Student: What chemical problem does this site pose?

Tutor: The target, a putative NAD(P)H nitroreductase from Micrococcales, presents a surface crowded with lysine and arginine. A binder must accommodate their positive tips and long hydrocarbon stems while competing with water for polar groups. All the structures and outcomes we discuss come from computed models, not measurements.

Student: The target sequence is: MSEYGGPAYRALRRRRSHSKVTEEAPSREELEAYVAAMASVSDHSRMRPWRIIELRGKDRKKLAKGLAKASGEDRGKYIAKMTRAPLVLVIVVSPGDTRKVPLWEQEAVASGVAHLLGLLLHESGWGSIWKSGTHTRSKAVRKALGVRKPEYLLGWLHVGGIPERDRAEKPRKPLDLSRHLSGPG

The starting 91-residue minibinder, our first parent sequence, is: MSEDDRLFDRAQAFYLRNMARAAALERRADATGDPAERARLRALAALNYYLAEFGGGGNGKISLDDSDFRTSSDDDSVDEDLRTIRDFLAQ

Backbone model:
């Protein structure tokens, strides 16, 4: 354990994406607490240009059908991909006035929410993975979820319990710090 | 029950069955003292995890196309499962 940092540092170091999860999921009550914590995300004038769509049970088919329509591929493929997690959280950018705050800055806030939500989920013992793809911003996927312009999707989190095999810590490949931190010049 | 509901239930059952089989095979691998048996059981577990990730699309087909489902790439479990399977089959 590092001499530096506290709970947040340790949570970030331990966090991993989990493409395979168990049948358990946070309750609606737990999810509400996690989403409420996002009030603390850095933002412009508390614009909060984001929202989360919760998909459980057969509601996950809505996303699968949108993807199938957008791609022209078989529904069975996408239905199978959407059964892996008991909970799917769709990340939506809900833009406010783009003359005051450019869209890219608003999207950055929504992206921060997605990352911090994944961190909170992992700290709480849940596995998650952020998915996107070629058709994430398609009209078919947006309409399948009842999302209207100017809103759009940043993808979705698959959420469930962490399988036993994945609870052990695994080493990470370290960053090459010279590529990621420097002075000016 | 609709066609889509039937496909959903079958895909979910397929996923959960493969996850359960893999977990059971890993517990057996952890319990054996025989290195050859352990290697075989871990390879079978890896195969079941792979099928859970890529199977279940109906008619028994495995979907290998992942272009519509990009991830932030810090989950290396699929590559590890494939390596385990390849290493065992090469023996």

What does the binder swap E53S do?

Tutor: Predicted binding is about the same, so the parent sequence stays. In helix 2, Glu53 forms a salt bridge with target Lys20 and a hydrogen bond to Ser19. Serine gives up both but hydrogen-bonds to Lys20 and keeps the backbone bond to target Arg84. The charge here seems dispensable.

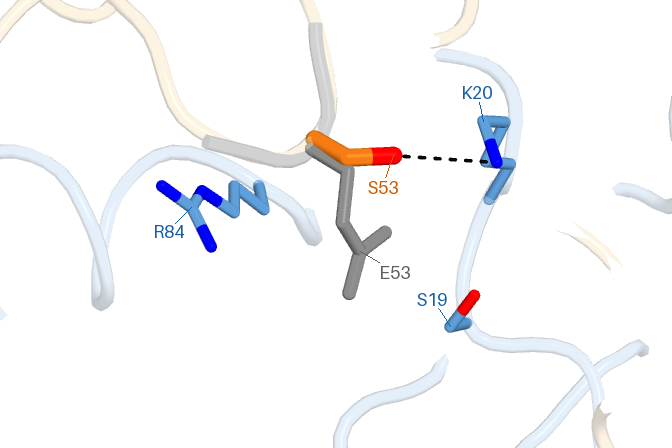
E53S beside target Ser19, Lys20 and Arg84, with the old side chain gray, the new one orange and target residues blue. Dashes in these pictures mark polar contacts in a single prediction; the description keeps to bonds found in a majority of the models.

Student: What about D65S?

Tutor: Expected affinity hardly moves, and the swap is not kept. The binder's loop residue Asp65 pairs with target Lys77 but also lies near the negative Glu73. Serine removes both the attraction and the repulsion, which may cancel out.

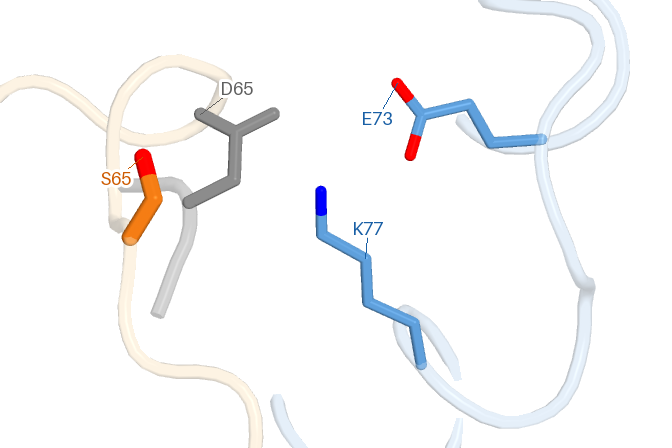
D65S with target Glu73 and Lys77.

Student: And F8R with L16A?

Tutor: This design is predicted to bind far more weakly and is dropped. In helix 1, Phe8 nestles among target Lys58, Arg60, Lys61, Ile79 and Thr83, while Leu16 rests against Glu23. Arginine amid those positive charges is a plausible culprit, but the swaps come together and yield no reliable pose to inspect.

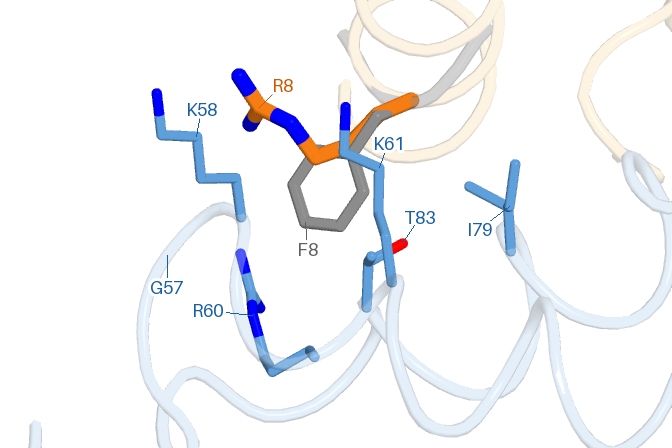
F8R among target Gly57, Lys58, Arg60, Lys61, Ile79 and Thr83.

Student: How do E53N, E80K and D81N fare?

Tutor: Predicted binding is much weaker, so we discard them. Binder Glu53 pairs with target Lys20, and helix 3's Glu80 and Asp81 pair with Lys170 and Arg165. Trading these acids for amides and a lysine probably spoils the charge match, though the new placement is uncertain.

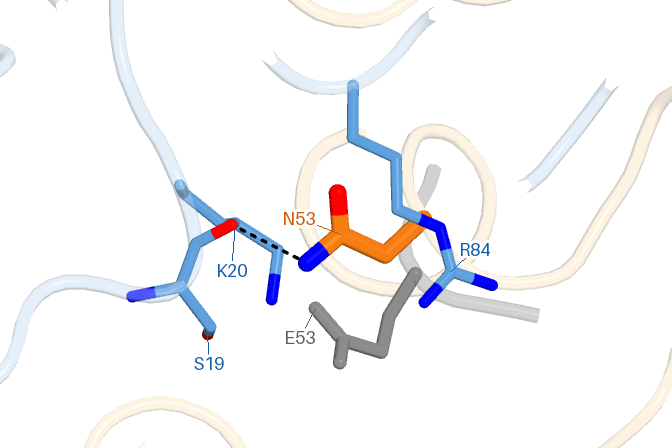
E53N with target Ser19, Lys20 and Arg84.

Student: What happens with L16M alone?

Tutor: The design is about level by the score, and leucine stays. Methionine leans on target Glu23 just as leucine does, suggesting that either hydrophobic side chain serves.

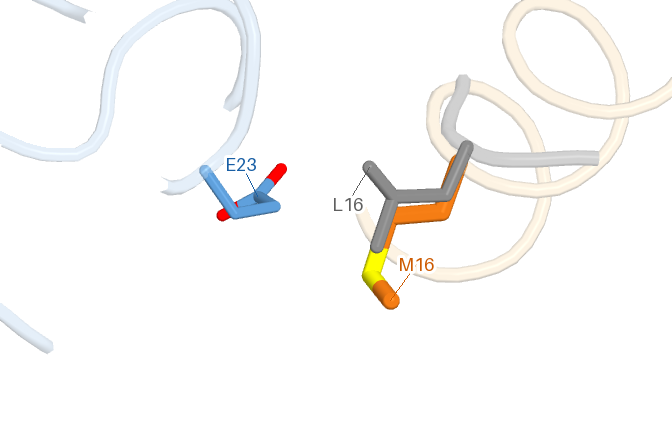
L16M beside target Glu23.

Student: And F8P, E53D and S77D?

Tutor: They are expected to reduce affinity sharply and are left behind. No trustworthy pose emerges. Proline removes binder Phe8's broad packing and may distort helix 1. The other swaps shorten the acid facing target Lys20 and add a charge at binder Ser77, which only grazes the target. Their effects cannot be separated.

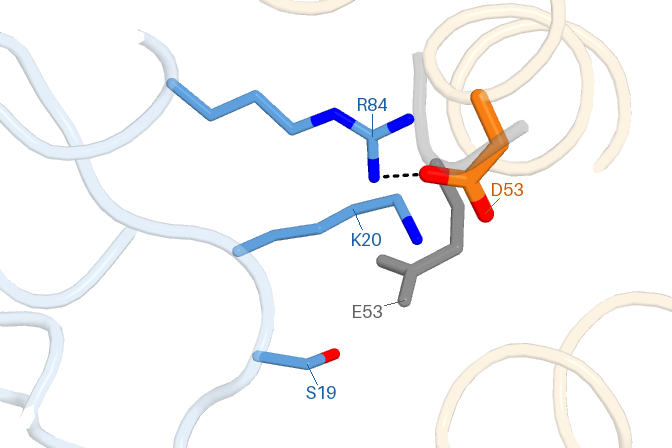
E53D with target Ser19, Lys20 and Arg84.

Student: What does E53Y do?

Tutor: It is predicted to bind more tightly and becomes the parent sequence. Glutamate's salt bridge goes, but tyrosine lies against target Ser19, Lys20 and Arg84 and hydrogen-bonds to Arg84 and Lys131. Elsewhere, binder Asp66 gains a salt bridge to target Arg84. Since serine merely matches glutamate, the benefit probably comes from a ring that covers hydrocarbon stems while its hydroxyl reaches polar partners.

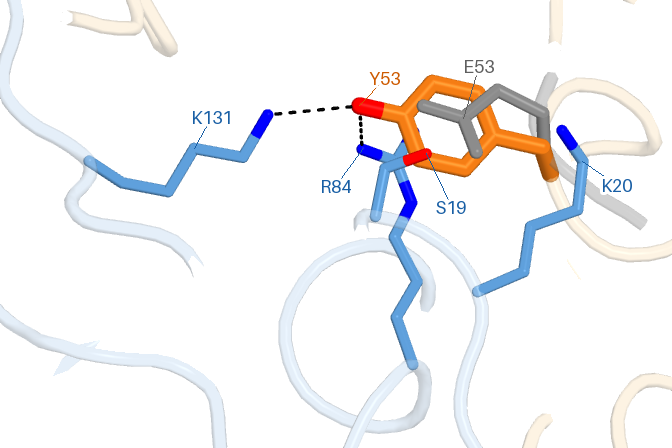
E53Y with target Ser19, Lys20, Arg84 and Lys131.

Student: What about A11T, R27E and S67Y?

Tutor: The design is inferior by the score and is not kept. In helix 1, Thr11 extends alanine's contact with target Ala80 to Ile79 and Thr83, but Glu27 loses arginine's salt bridge to target Glu164. The binder's loop Tyr67 finds no lasting partner where serine brushes target Gly133 and Thr134. The lost bridge may matter: even this positive target has acidic spots.

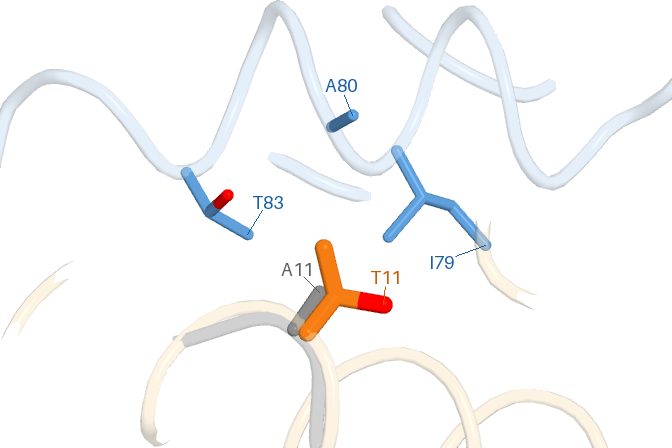
A11T with target Ile79, Ala80 and Thr83.

Student: How about Y49L, D74N and E80W?

Tutor: Predicted binding is far weaker, so the parent sequence stands. In helix 2, Leu49 retains tyrosine's packing against target Lys20 and Arg165. The binder's loop Asp74 bridges target Arg15 and Arg172 and hydrogen-bonds to the Ser17 backbone, whereas neutral asparagine holds none of these. Binder Trp80 touches target Lys170 but cannot form glutamate's salt bridge. Losing the two acids is the likeliest cause.

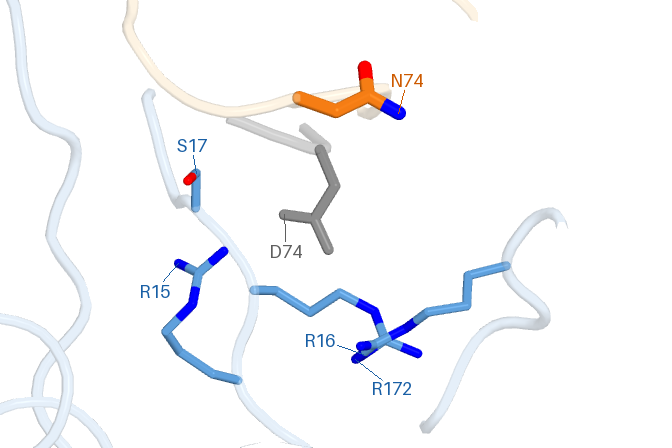
D74N with target Arg15, Arg16, Ser17 and Arg172.

Student: And Q12E, S63D and D76P?

Tutor: Together they are expected to enhance affinity, and all enter the parent sequence. In helix 1, Glu12 turns glutamine's hydrogen bond with target Arg60 into a salt bridge. In the loop, Asp63 pairs with target Lys81 and rests against Lys77, where serine has no steady partner. Binder Pro76 trades a bridge to target Lys170 for packing on Arg16, and may suit the start of helix 3. Binder Asp66 and Asp68 lose salt bridges, so charge placement may count for more than number, but no single swap earns the credit.

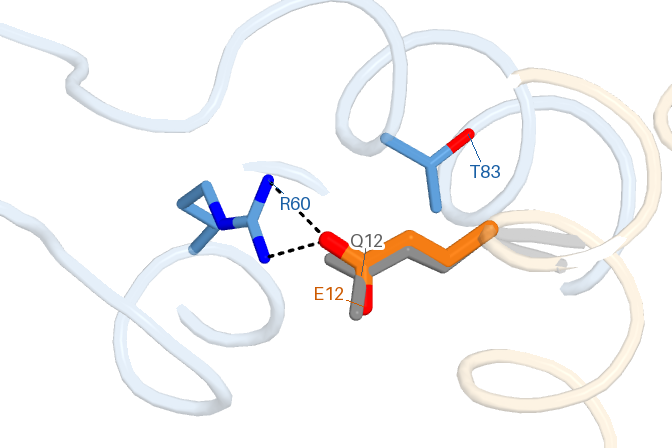
Q12E with target Arg60 and Thr83.

Student: What do G57V and F69L do?

Tutor: The design is predicted to bind much more weakly and is set aside. In the binder's loop, Phe69 fits against target Lys81, Met82, Lys131, Trp156 and His158, while Gly57 just skims Ala80. Leucine may fill the aromatic site poorly, or valine may restrict a bend that glycine allows. Without a dependable pose, either remains possible.

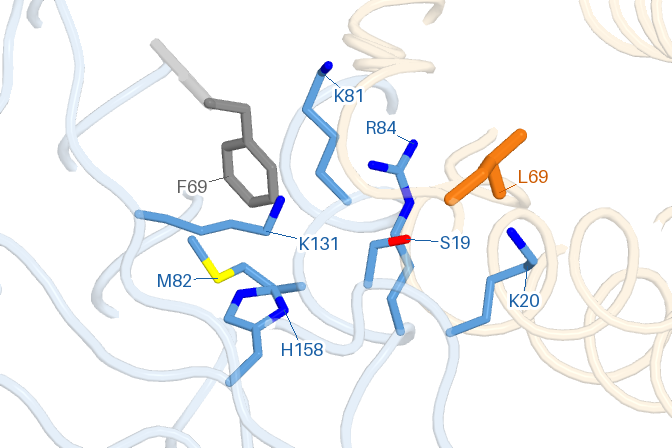
F69L, laid onto the earlier design's pose, with target Ser19, Lys20, Lys81, Met82, Arg84, Lys131 and His158.

Student: What about S73D with V78T?

Tutor: Predicted binding is stronger, and both carry forward. In helix 3, Val78 hardly reaches target Lys20, whereas similarly shaped threonine hydrogen-bonds to it, although binder Asp81 loses its bridge to that lysine. Neither serine nor aspartate at binder loop position 73 makes steady contact. The hydroxyl may help, as may longer-range attraction from the added charge.

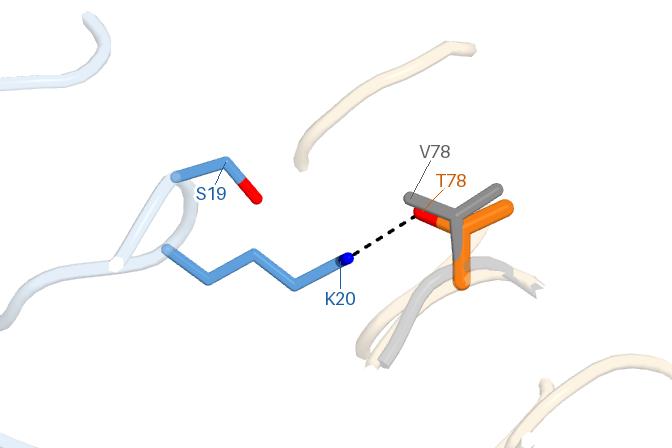
V78T with target Ser19 and Lys20.

Student: And M19A, D75F and E80A?

Tutor: They are far inferior by the score and are dropped. The binder's loop Asp75 pairs with target Arg16 and hydrogen-bonds to Ser19; phenylalanine abandons both and lies against Lys170. The alanines remove helix 1 Met19's packing on target Lys20 and Val21, and binder Glu80's bridge to Lys170. Any of these losses could contribute.

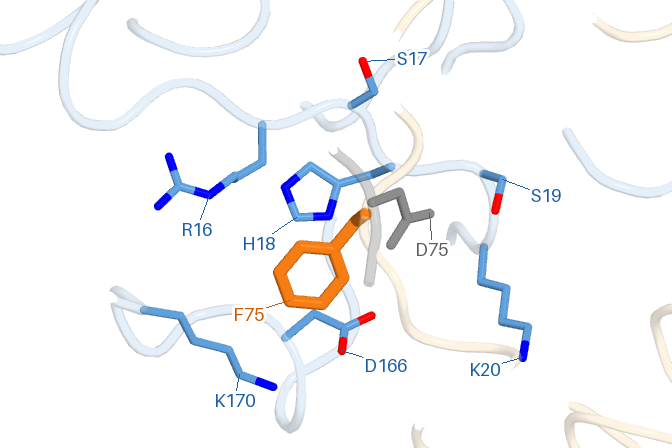
D75F with target Arg16, Ser17, His18, Ser19, Lys20, Asp166 and Lys170.

Student: How does D81W fare?

Tutor: This swap alone is expected to reduce affinity greatly, so aspartate stays. Tryptophan replaces the salt bridge to target Arg165 with packing against Arg165 and Lys20. Binder Met19 and Tyr49 also lose contact with that lysine. The lost charge and the bulky ring's disturbance of its neighbours may both be costly.

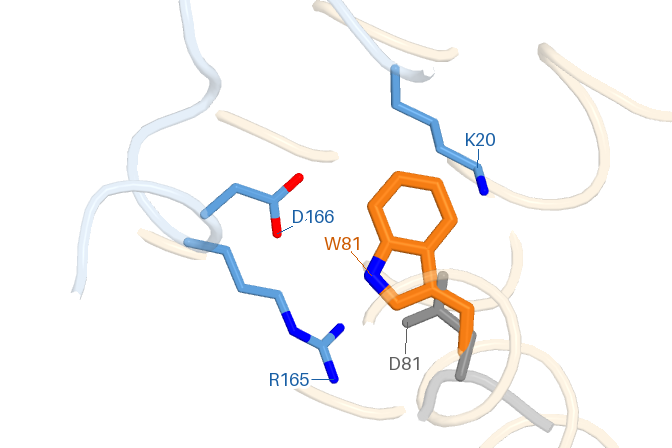
D81W with target Lys20, Arg165 and Asp166.

Student: What about Y15H, Y53H and D75I?

Tutor: Predicted binding is much weaker, and none is kept. In helix 1, His15 hydrogen-bonds to the backbone of target Thr83, replacing tyrosine's bonds to Val21 and Arg84. Binder His53 still packs against target Lys20 and Arg84 but lacks tyrosine's side-chain bonds to Arg84 and Lys131. Binder Ile75 loses aspartate's links to target Arg16 and Ser19. Shorter rings and a missing acid plausibly loosen this polar network.

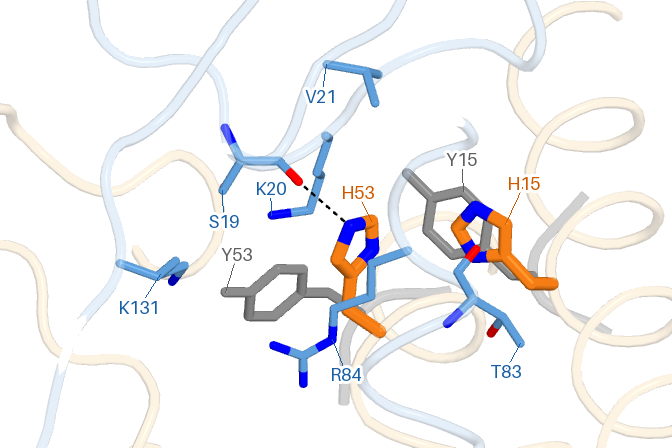
Y53H and Y15H with target Ser19, Lys20, Val21, Thr83, Arg84 and Lys131.

Student: And D4E with Y53D?

Tutor: The design is predicted to bind more weakly, leaving the parent sequence unchanged. In helix 1, Glu4 keeps aspartate's bridge to target Arg75 and switches from Lys65 to Lys61. Binder Asp53 gains bridges to target Lys20 and Arg84 but loses tyrosine's contacts with Ser19 and Lys131. That fits a preference for tyrosine over an acid here, although D4E could contribute.

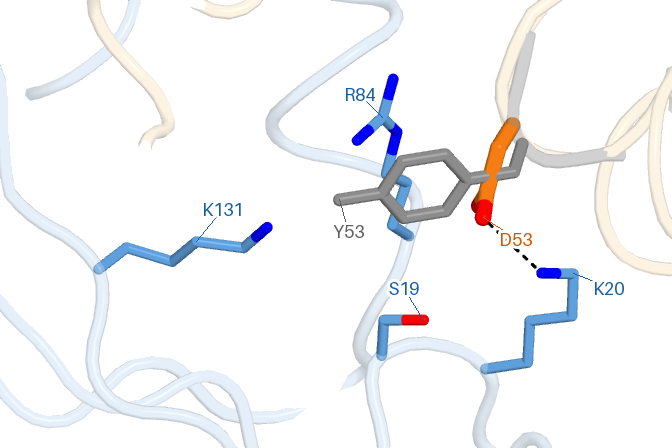
Y53D with target Ser19, Lys20, Arg84 and Lys131.

Student: What does D68E do?

Tutor: Predicted binding is essentially unchanged, and aspartate remains. Either acid in this binder loop hydrogen-bonds to target Tyr78 and touches His135. Glutamate loses the packing against Tyr78 at no apparent cost.

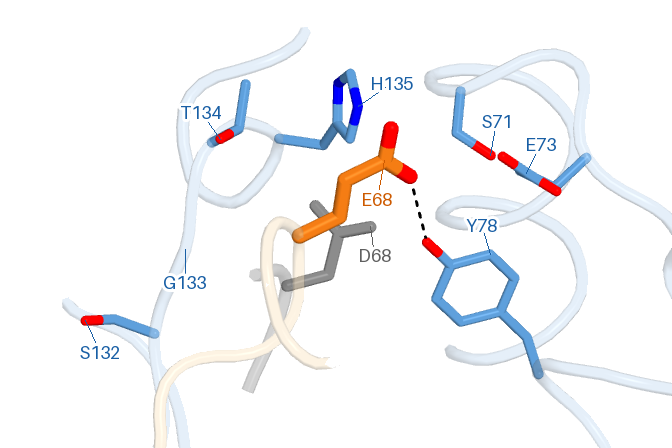
D68E with target Ser71, Glu73, Tyr78, Ser132, Gly133, Thr134 and His135.

Student: And D9S, E12D and D68G?

Tutor: They are expected to reduce affinity and are not adopted. In helix 1, Ser9 loses aspartate's bridge to target Lys58, while Asp12 preserves glutamate's bridge to Arg60. Binder Gly68 gives up the hydrogen bond to target Tyr78 and may make the loop floppier. The swaps at 9 and 68 are therefore the likelier causes.

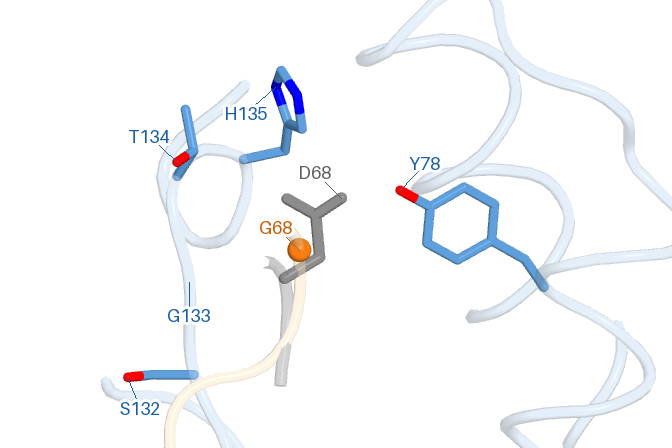
D68G with target Tyr78, Ser132, Gly133, Thr134 and His135.

Student: Which design is best overall?

Tutor: The one carrying Q12E, E53Y, S63D, S73D, D76P and V78T. It is predicted to bind far more tightly than the start, with a confidently modelled interface.

Its sequence is: MSEDDRLFDRAEAFYLRNMARAAALERRADATGDPAERARLRALAALNYYLAYFGGGGNGKIDLDDSDFRTSDDDPSTDEDLRTIRDFLAQ

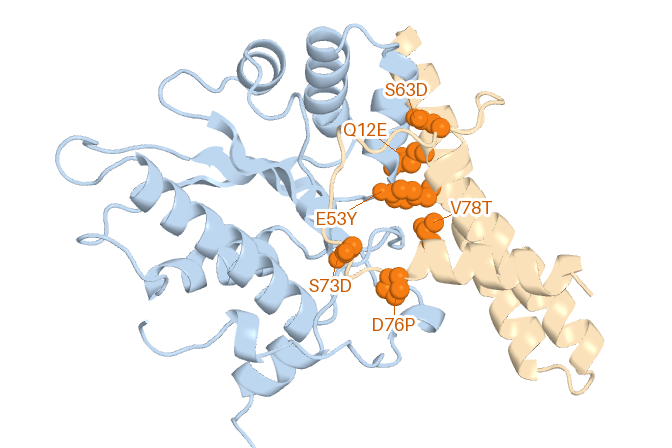
The whole final complex, with the target pale blue, the binder pale orange and side chains that differ from the start as orange spheres.

Student: What does this target want from a binder?

Tutor: The predictions favor well-placed acids combined with fitted aromatic rings. The clearest evidence comes from single swaps: tyrosine at binder position 53, reaching target Arg84 and Lys131, and aspartate rather than tryptophan at 81, facing target Arg165.

Grouped swaps suggest keeping binder Phe8 and Phe69 for packing, Tyr15 for backbone hydrogen bonds, and Met19 against target Lys20 and Val21. They also favor acids at binder positions 9, 12, 63, 74, 75 and 80, each facing a target lysine or arginine, and a small hydroxyl-bearing side chain at 78. Binder positions 16, 65 and 68 tolerate the modest single swaps tried.

The predictions argue against neutralizing the acids that face the target's Arg15, Arg16, Arg165 and Lys170, replacing them with hydrophobic bulk, or putting positive charge or proline at binder position 8. They favor choosing each side chain for its immediate neighbours, since even on this positive surface a tyrosine can outperform an acid.